The target was a DUF4890 domain-containing protein from an unclassified Sphingobacterium. Its site was a helical surface of mixed hydrophobic and charged side chains, and the binder was a nanobody (VHH).

Target sequence: MKKLLSIAFAAALTVGVASAQETKPAERDYFIAKNVTESIVKSLTEKLALTKPQQDSIAKHVLISAKQETDILEAQGVAIKTKREQQEANLKARTAKVKTFLTKEQLDKWAKISKEEEEEEN

Starting nanobody: QVQLAESGGGLVQAGGSLRLSCAASGRTSNIYPDGWFRQAPGKERDFVAGIFVLNESTYYADSVKGRFTITRDNYKNTLYLQMDSLKPEDTAVYYCKGYSFRPSDIANFPVWGQGTLVTVSS

Modelled complex:
Amino acid sequence: MKKLLSIAFAAALTVGVASAQETKPAERDYFIAKNVTESIVKSLTEKLALTKPQQDSIAKHVLISAKQETDILEAQGVAIKTKREQQEANLKARTAKVKTFLTKEQLDKWAKISKEEEEEEN
Amino acid sequence: QVQLAESGGGLVQAGGSLRLSCAASGRTSNIYPDGWFRQAPGKERDFVAGIFVLNESTYYADSVKGRFTITRDNYKNTLYLQMDSLKPEDTAVYYCKGYSFRPSDIANFPVWGQGTLVTVSS
Repeated sequence: MKKLLSIAFAAALTVGVASAQETKPAERDYFIAKNVTESIVKSLTEKLALTKPQQDSIAKHVLISAKQETDILEAQGVAIKTKREQQEANLKARTAKVKTFLTKEQLDKWAKISKEEEEEEN
Repeated sequence: QVQLAESGGGLVQAGGSLRLSCAASGRTSNIYPDGWFRQAPGKERDFVAGIFVLNESTYYADSVKGRFTITRDNYKNTLYLQMDSLKPEDTAVYYCKGYSFRPSDIANFPVWGQGTLVTVSS
């Protein structure tokens, strides 16, 4: 469920309320993308015992995916259904890429964790 | 059902202080508060302050540096925003953001609170 207000909404009036205008999309995008990446690396490291090289490889590729996710969510004039499809594709690509860095043992453990997660959601 | 609940907003005179709190509630505490955002009337929701996941370093929008302090109590899973030297332009609805992580498709889901109003009068 989306809690976001009128993201595609564009007010015709300019509001002259001052310092909130100084908060730039760059600061927001940086914080969000970096924290998406760090949360993923932290969680996977805890669950799969990632090595440092695996962490670094995953972080690099996940950051690219997180920036793409921000672009998808902030796109103007795009239907909600289309954003959902693009986000699903982005997540699928992220997952496939991350799996390429894992050992067989880590992949088996991931499959077990994913199965448990699906059972909890149902 | 998962929720973030902000508290501590109110009316304060310019130069005054307020302390906001954000707690995760629900049957599972898989929600991790990480940042504060605000939305002034007629404006987009802007970044205020956040805590990075891996090293817990803080990050602030330029408009609030030196006046606001973000902290987190990891035991209580509660995020705080100490707001000092408040100005009328800080008037906004303040939102707590968190995330939930889903391992099966490496998804970081943003979670938002309902917001708490801060009004700074001159």

Nothing here was measured in a lab: the structures and binding effects were all computed. Numbering runs sequentially along each chain, not by an antibody scheme.

In the starting model, the nanobody's framework and CDR2 lay along the target helix from E27 to K42, while CDR3 reached over to target I40, T95, W110 and E117. Each design was made from the best one so far, called the template.

The first design swapped F to P at position 52 and Y to F at position 59. Both original CDR2 rings lay against target Y30 and F31, with binder F52 also reaching K34 and binder Y59 reaching E27. Predicted affinity fell sharply. The nanobody could not be placed reliably, so there were no new contacts to read. Proline removes an aromatic ring and restricts the backbone, but neither swap was tested alone.

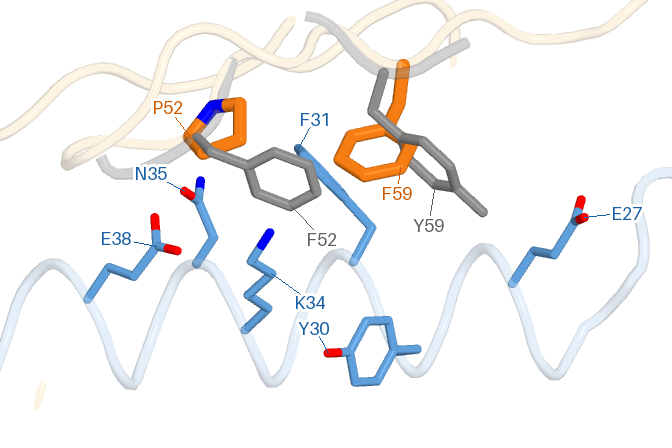
F to P at position 52 and Y to F at position 59, with old side chains gray, new ones orange, and target residues including E27, Y30, F31 and K34 blue. These views use one predicted model apiece and draw its polar contacts as dashes; only those that persist from model to model count as bonds in the text.

Next came F to D at position 52 alone, replacing the ring that met target Y30, F31 and K34. The modelled interface deteriorated badly, and no dependable pose emerged. A short carboxylate was probably a poor partner for two aromatic rings.

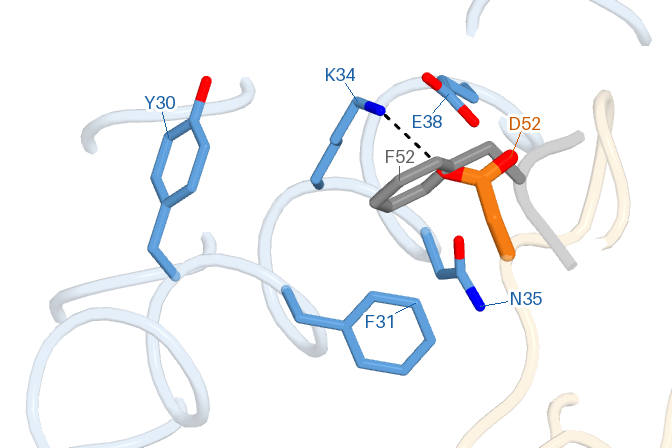
F to D at position 52, beside target Y30, F31 and K34.

The third design combined N to D at position 55 with I to V at position 106. Binder N55 had no stable partner, while I106 in CDR3 sat among target I40, R94, T95, V98 and W110. Predicted affinity increased, and both swaps entered the template. Valine lost V98 but kept the rest, including a backbone hydrogen bond to R94, and the aspartate made no steady contact. These contacts did not explain the gain.

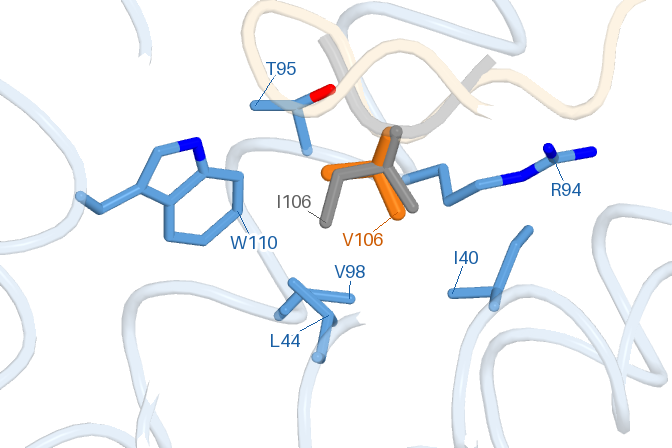
I to V at position 106, among target I40, R94, T95, V98 and W110.

D to T at position 34 was then paired with F to S at position 52. Binder D34, in CDR1, had touched target F31 and hydrogen-bonded to N35, near where binder F52 covered Y30, F31 and K34. This design underperformed heavily in silico. Threonine kept the N35 bond and serine found target E38, but neither covered F31, and the nanobody shifted. Uncovering that aromatic patch likely cost more than a hydrogen bond could repay.

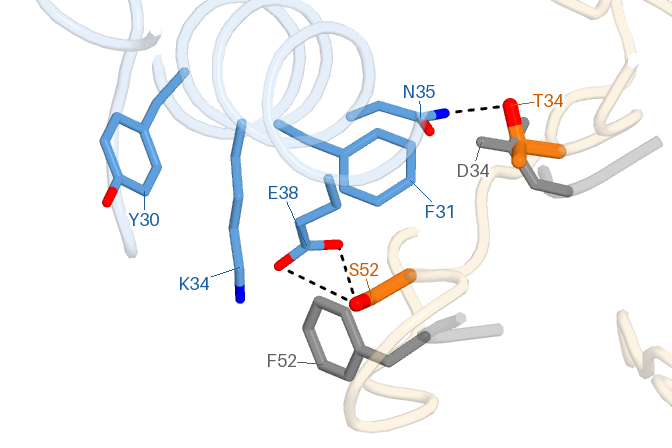
F to S at position 52 and D to T at position 34, near target F31, N35 and E38.

Another design carried F to L at position 52 and S to T at position 104. The phenylalanine had rested on target Y30, F31 and K34, and the serine had hydrogen-bonded to target E117. Predicted affinity decreased steeply. In a shifted pose, leucine touched target F31, K34 and N35 but missed Y30, while threonine traded the E117 bond for contact with S114. Hydrophobicity alone may not have replaced the ring, though the second swap clouded that reading.

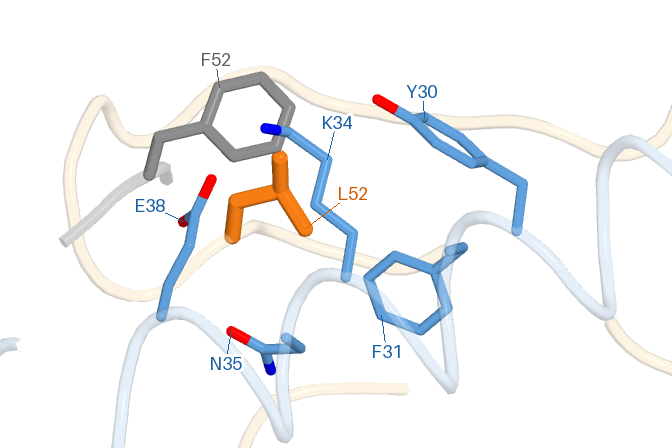
F to L at position 52, facing target Y30, F31, K34 and N35.

The sixth design swapped D to L at position 34 and N to S at position 108. The aspartate had met target F31 and N35, and the asparagine had leaned on target V36 while hydrogen-bonding to S39. The result was a large fall in predicted affinity, with no trustworthy pose. Both original residues made hydrogen bonds to the same helix, and disturbing either could have been responsible.

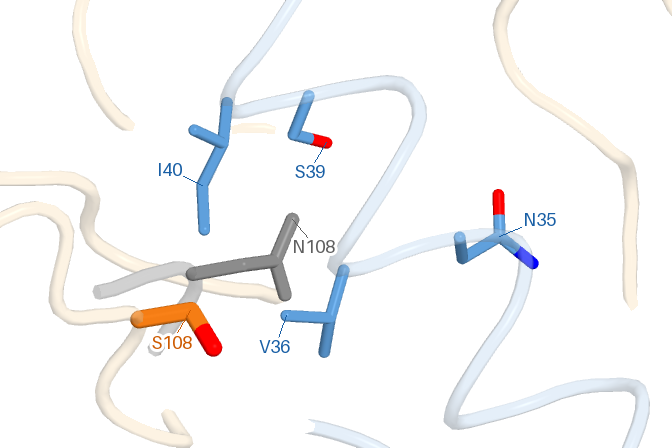
N to S at position 108, near target V36 and S39.

Y to L at position 59 came with N to G at position 108. The tyrosine had spanned target E27, Y30 and F31, and the asparagine had engaged target V36 and S39. The modelled interface deteriorated. Leucine retained only E27, while glycine gave up both partners and merely grazed target E69. Lost aromatic packing and the lost hydrogen bond were both plausible causes.

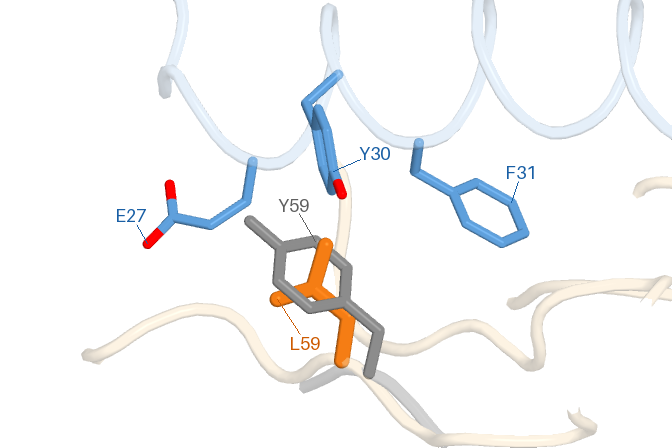
Y to L at position 59, beside target E27, Y30 and F31.

S to D at position 57 changed a CDR2 residue with no lasting target contact. The design underperformed the template in silico. Aspartate found no partner either, yet the pose moved, so direct contacts offered no explanation.

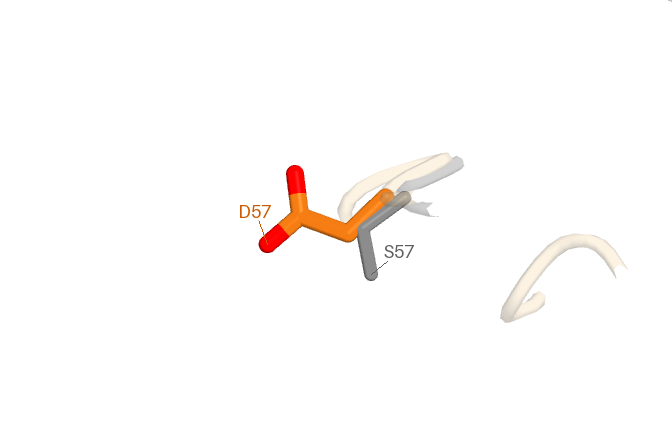
S to D at position 57, with no target residue close enough to draw.

The ninth design swapped P to K at position 33 and P to F at position 103. Binder P33 had no regular contact, whereas P103 touched target K47, I113 and E117 and made a backbone hydrogen bond to W110. Predicted affinity rose, and both swaps were carried forward. Phenylalanine settled among target L44, K47, L48, W110 and I113, with its backbone bond now going to E117. Filling this largely hydrophobic pocket was a plausible reason, but the lysine, though it made no steady contact, could not be ruled out.

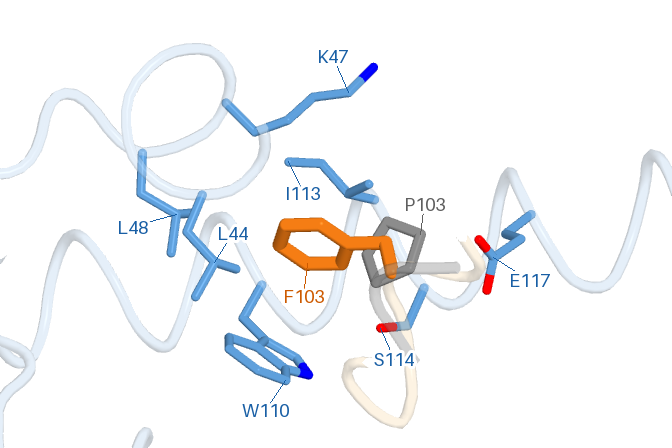
P to F at position 103, among target L44, K47, L48, W110 and I113.

On that template, F to S at position 52 was combined with D to G at position 105. The ring had covered target Y30, F31 and K34, and the aspartate had a backbone hydrogen bond to target T95. Predicted affinity decreased greatly. Glycine preserved that bond and serine bonded to target E38, but the nanobody moved, drawing its D34 and F37 off target F31. The missing ring probably contributed, perhaps along with a looser CDR3.

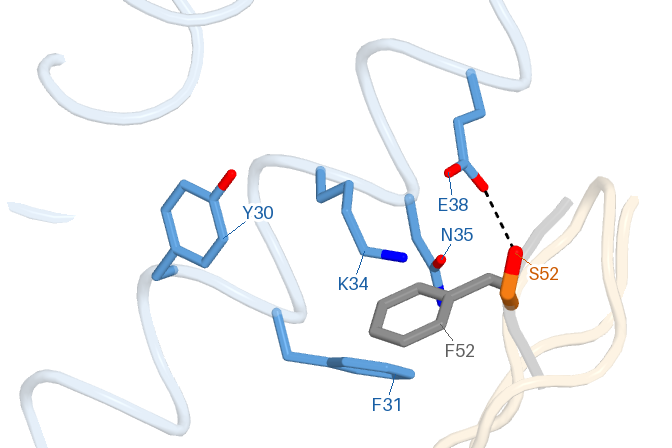
F to S at position 52, near target Y30, F31, K34 and E38.

S to N at position 104 replaced a serine that touched target S114 and hydrogen-bonded to E117 through both backbone and side chain. Predicted affinity was essentially unchanged, and the template kept serine. Asparagine bonded to target S114 and E118 but lost the side-chain bond to E117, which looked like an even trade.

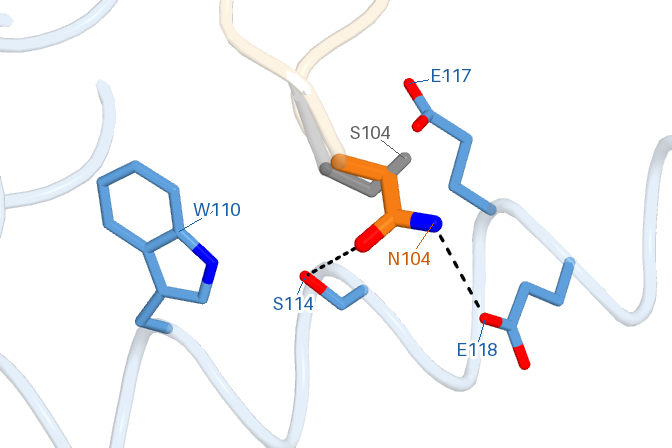
S to N at position 104, beside target S114, E117 and E118.

The twelfth design joined F to I at position 103 with D to Q at position 105. The phenylalanine had occupied the pocket of target L44, K47, L48, W110 and I113, and the aspartate had its backbone bond to target T95. The modelled interface deteriorated severely. Isoleucine still reached most of the pocket and glutamine kept the bond, but the pose changed and binder D34 lost target F31 and N35. A branched side chain may have seated the loop differently from a flat ring, although the two swaps were not separated.

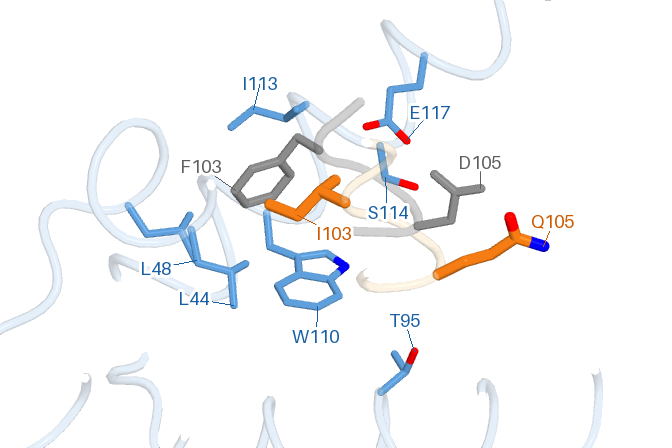
F to I at position 103 and D to Q at position 105, with target L44, L48, T95 and W110.

In CDR2, G to H at position 50 accompanied I to V at position 51. The glycine had only brushed target F31, and the isoleucine had made a backbone hydrogen bond to target N35. This pair underperformed by a wide margin in silico. Histidine pressed against F31 and N35, valine lacked the backbone bond, and binder F37 lost target F31 and I32 as the pose shifted. There was probably too little room for a ring at position 50, though the valine could also have mattered.

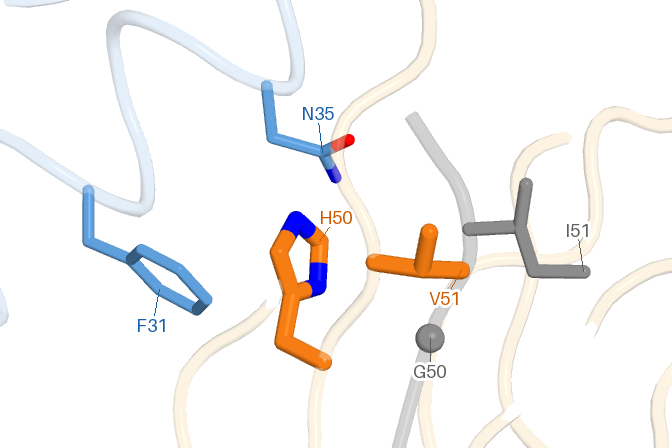
G to H at position 50 and I to V at position 51, facing target F31 and N35.

F to S at position 52 was also tried alone, removing the ring from target Y30, F31 and K34. Predicted affinity fell. Serine again bonded to target E38, and the shifted nanobody again lost the contacts of its D34 and F37 with target F31. This suggested that the ring helped hold its neighbours in place. The fall was smaller than with glycine also at position 105, hinting that the glycine had carried its own cost.

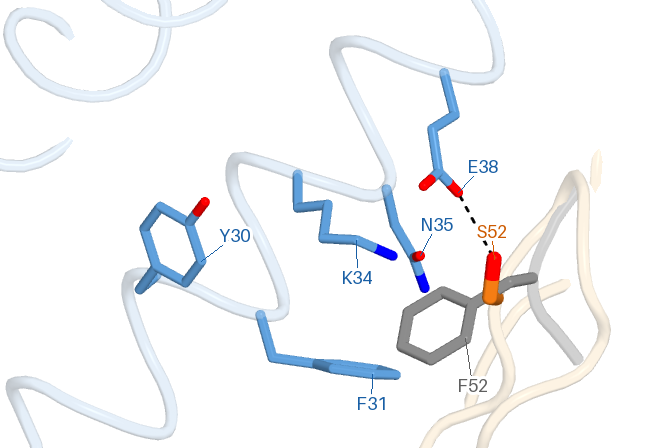
F to S at position 52, with target Y30, F31, K34 and E38.

S to R at position 104 changed the serine that lay against target S114 and bonded to E117. It outperformed the template in silico and was kept. Arginine retained the S114 contact and the backbone bond, and formed salt bridges with target E117, E118 and E121. Since neutral asparagine had made little difference here, positive charge and longer reach were the likely advantages.

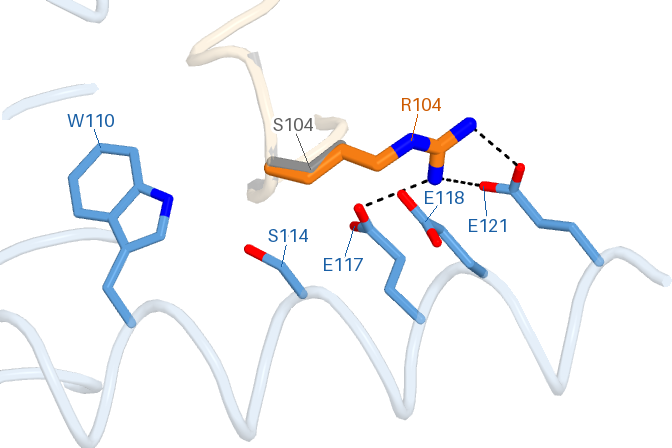
S to R at position 104, beside target S114, E117, E118 and E121.

R to L at position 102 replaced an arginine that only skimmed target E117 and E121. Predicted affinity decreased sharply. Leucine touched target L4 and E117 in an altered pose, and binder E44 lost its salt bridge to target R28. Charges attract at a distance, so the arginine may have mattered more to this acidic stretch than its light contacts implied.

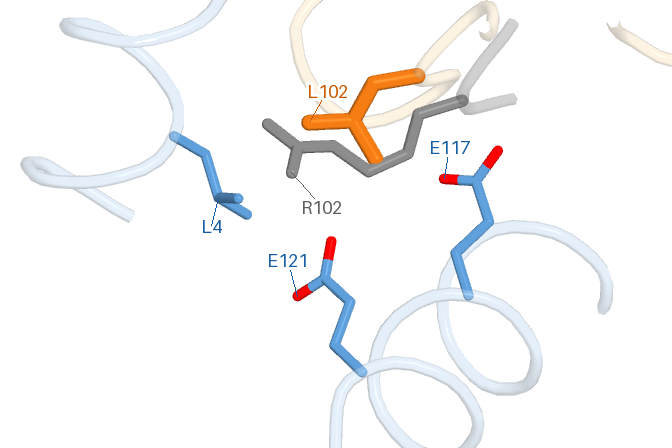
R to L at position 102, near target L4, E117 and E121.

N to P at position 108 replaced the residue that rested on target V36 and hydrogen-bonded to S39. The modelled interface deteriorated greatly. Proline touched target V36 and I40 without the hydrogen bond, and the nanobody moved, separating its D34 from target F31 and N35. Proline's rigid backbone and lack of a donor were likely reasons. Every design that replaced this asparagine fared worse, though only this one isolated the position.

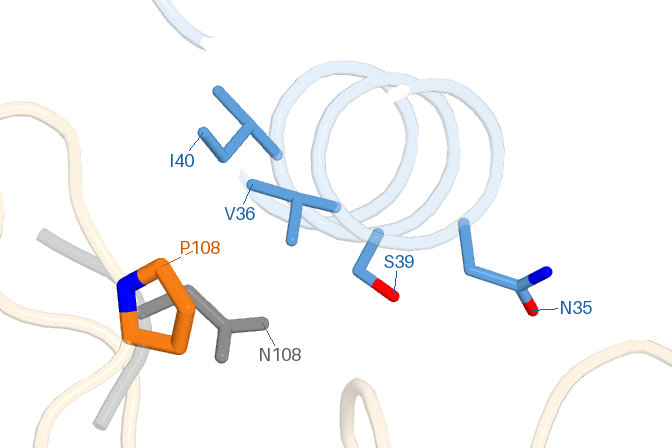
N to P at position 108, beside target V36, S39 and I40.

The best design overall was the one that introduced S to R at position 104, and it far outperformed the starting nanobody in silico, with a confidently modelled interface. It also carried P to K at position 33, N to D at position 55, P to F at position 103 and I to V at position 106.

Final sequence: QVQLAESGGGLVQAGGSLRLSCAASGRTSNIYKDGWFRQAPGKERDFVAGIFVLDESTYYADSVKGRFTITRDNYKNTLYLQMDSLKPEDTAVYYCKGYSFRFRDVANFPVWGQGTLVTVSS

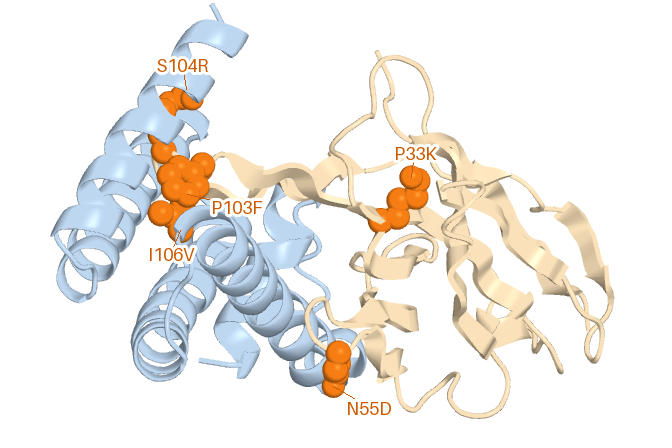
The final complex, with the target pale blue, the binder pale orange and side chains that differ from the start as orange spheres.

For this target, the predictions favored aromatic rings at binder positions 52 and 59 against target Y30 and F31, with binder D34 and N108 hydrogen-bonding to target N35 and S39. In CDR3 they favored phenylalanine at 103 in the pocket of target L44, L48 and W110, a compact hydrophobic residue at 106, and arginines at 102 and 104 near the target's glutamates. Binder K33 and D55 came along without a demonstrated role, and the framework residues around target R28 were never varied.

The predictions argued against removing the ring at 52, the charge at 102 or the asparagine at 108, and against aspartate at 57. Paired swaps also cast doubt on bulk at 50 and on replacing binder D34 or D105. An extra local contact generally did not pay when the nanobody lost its modelled packing around target F31.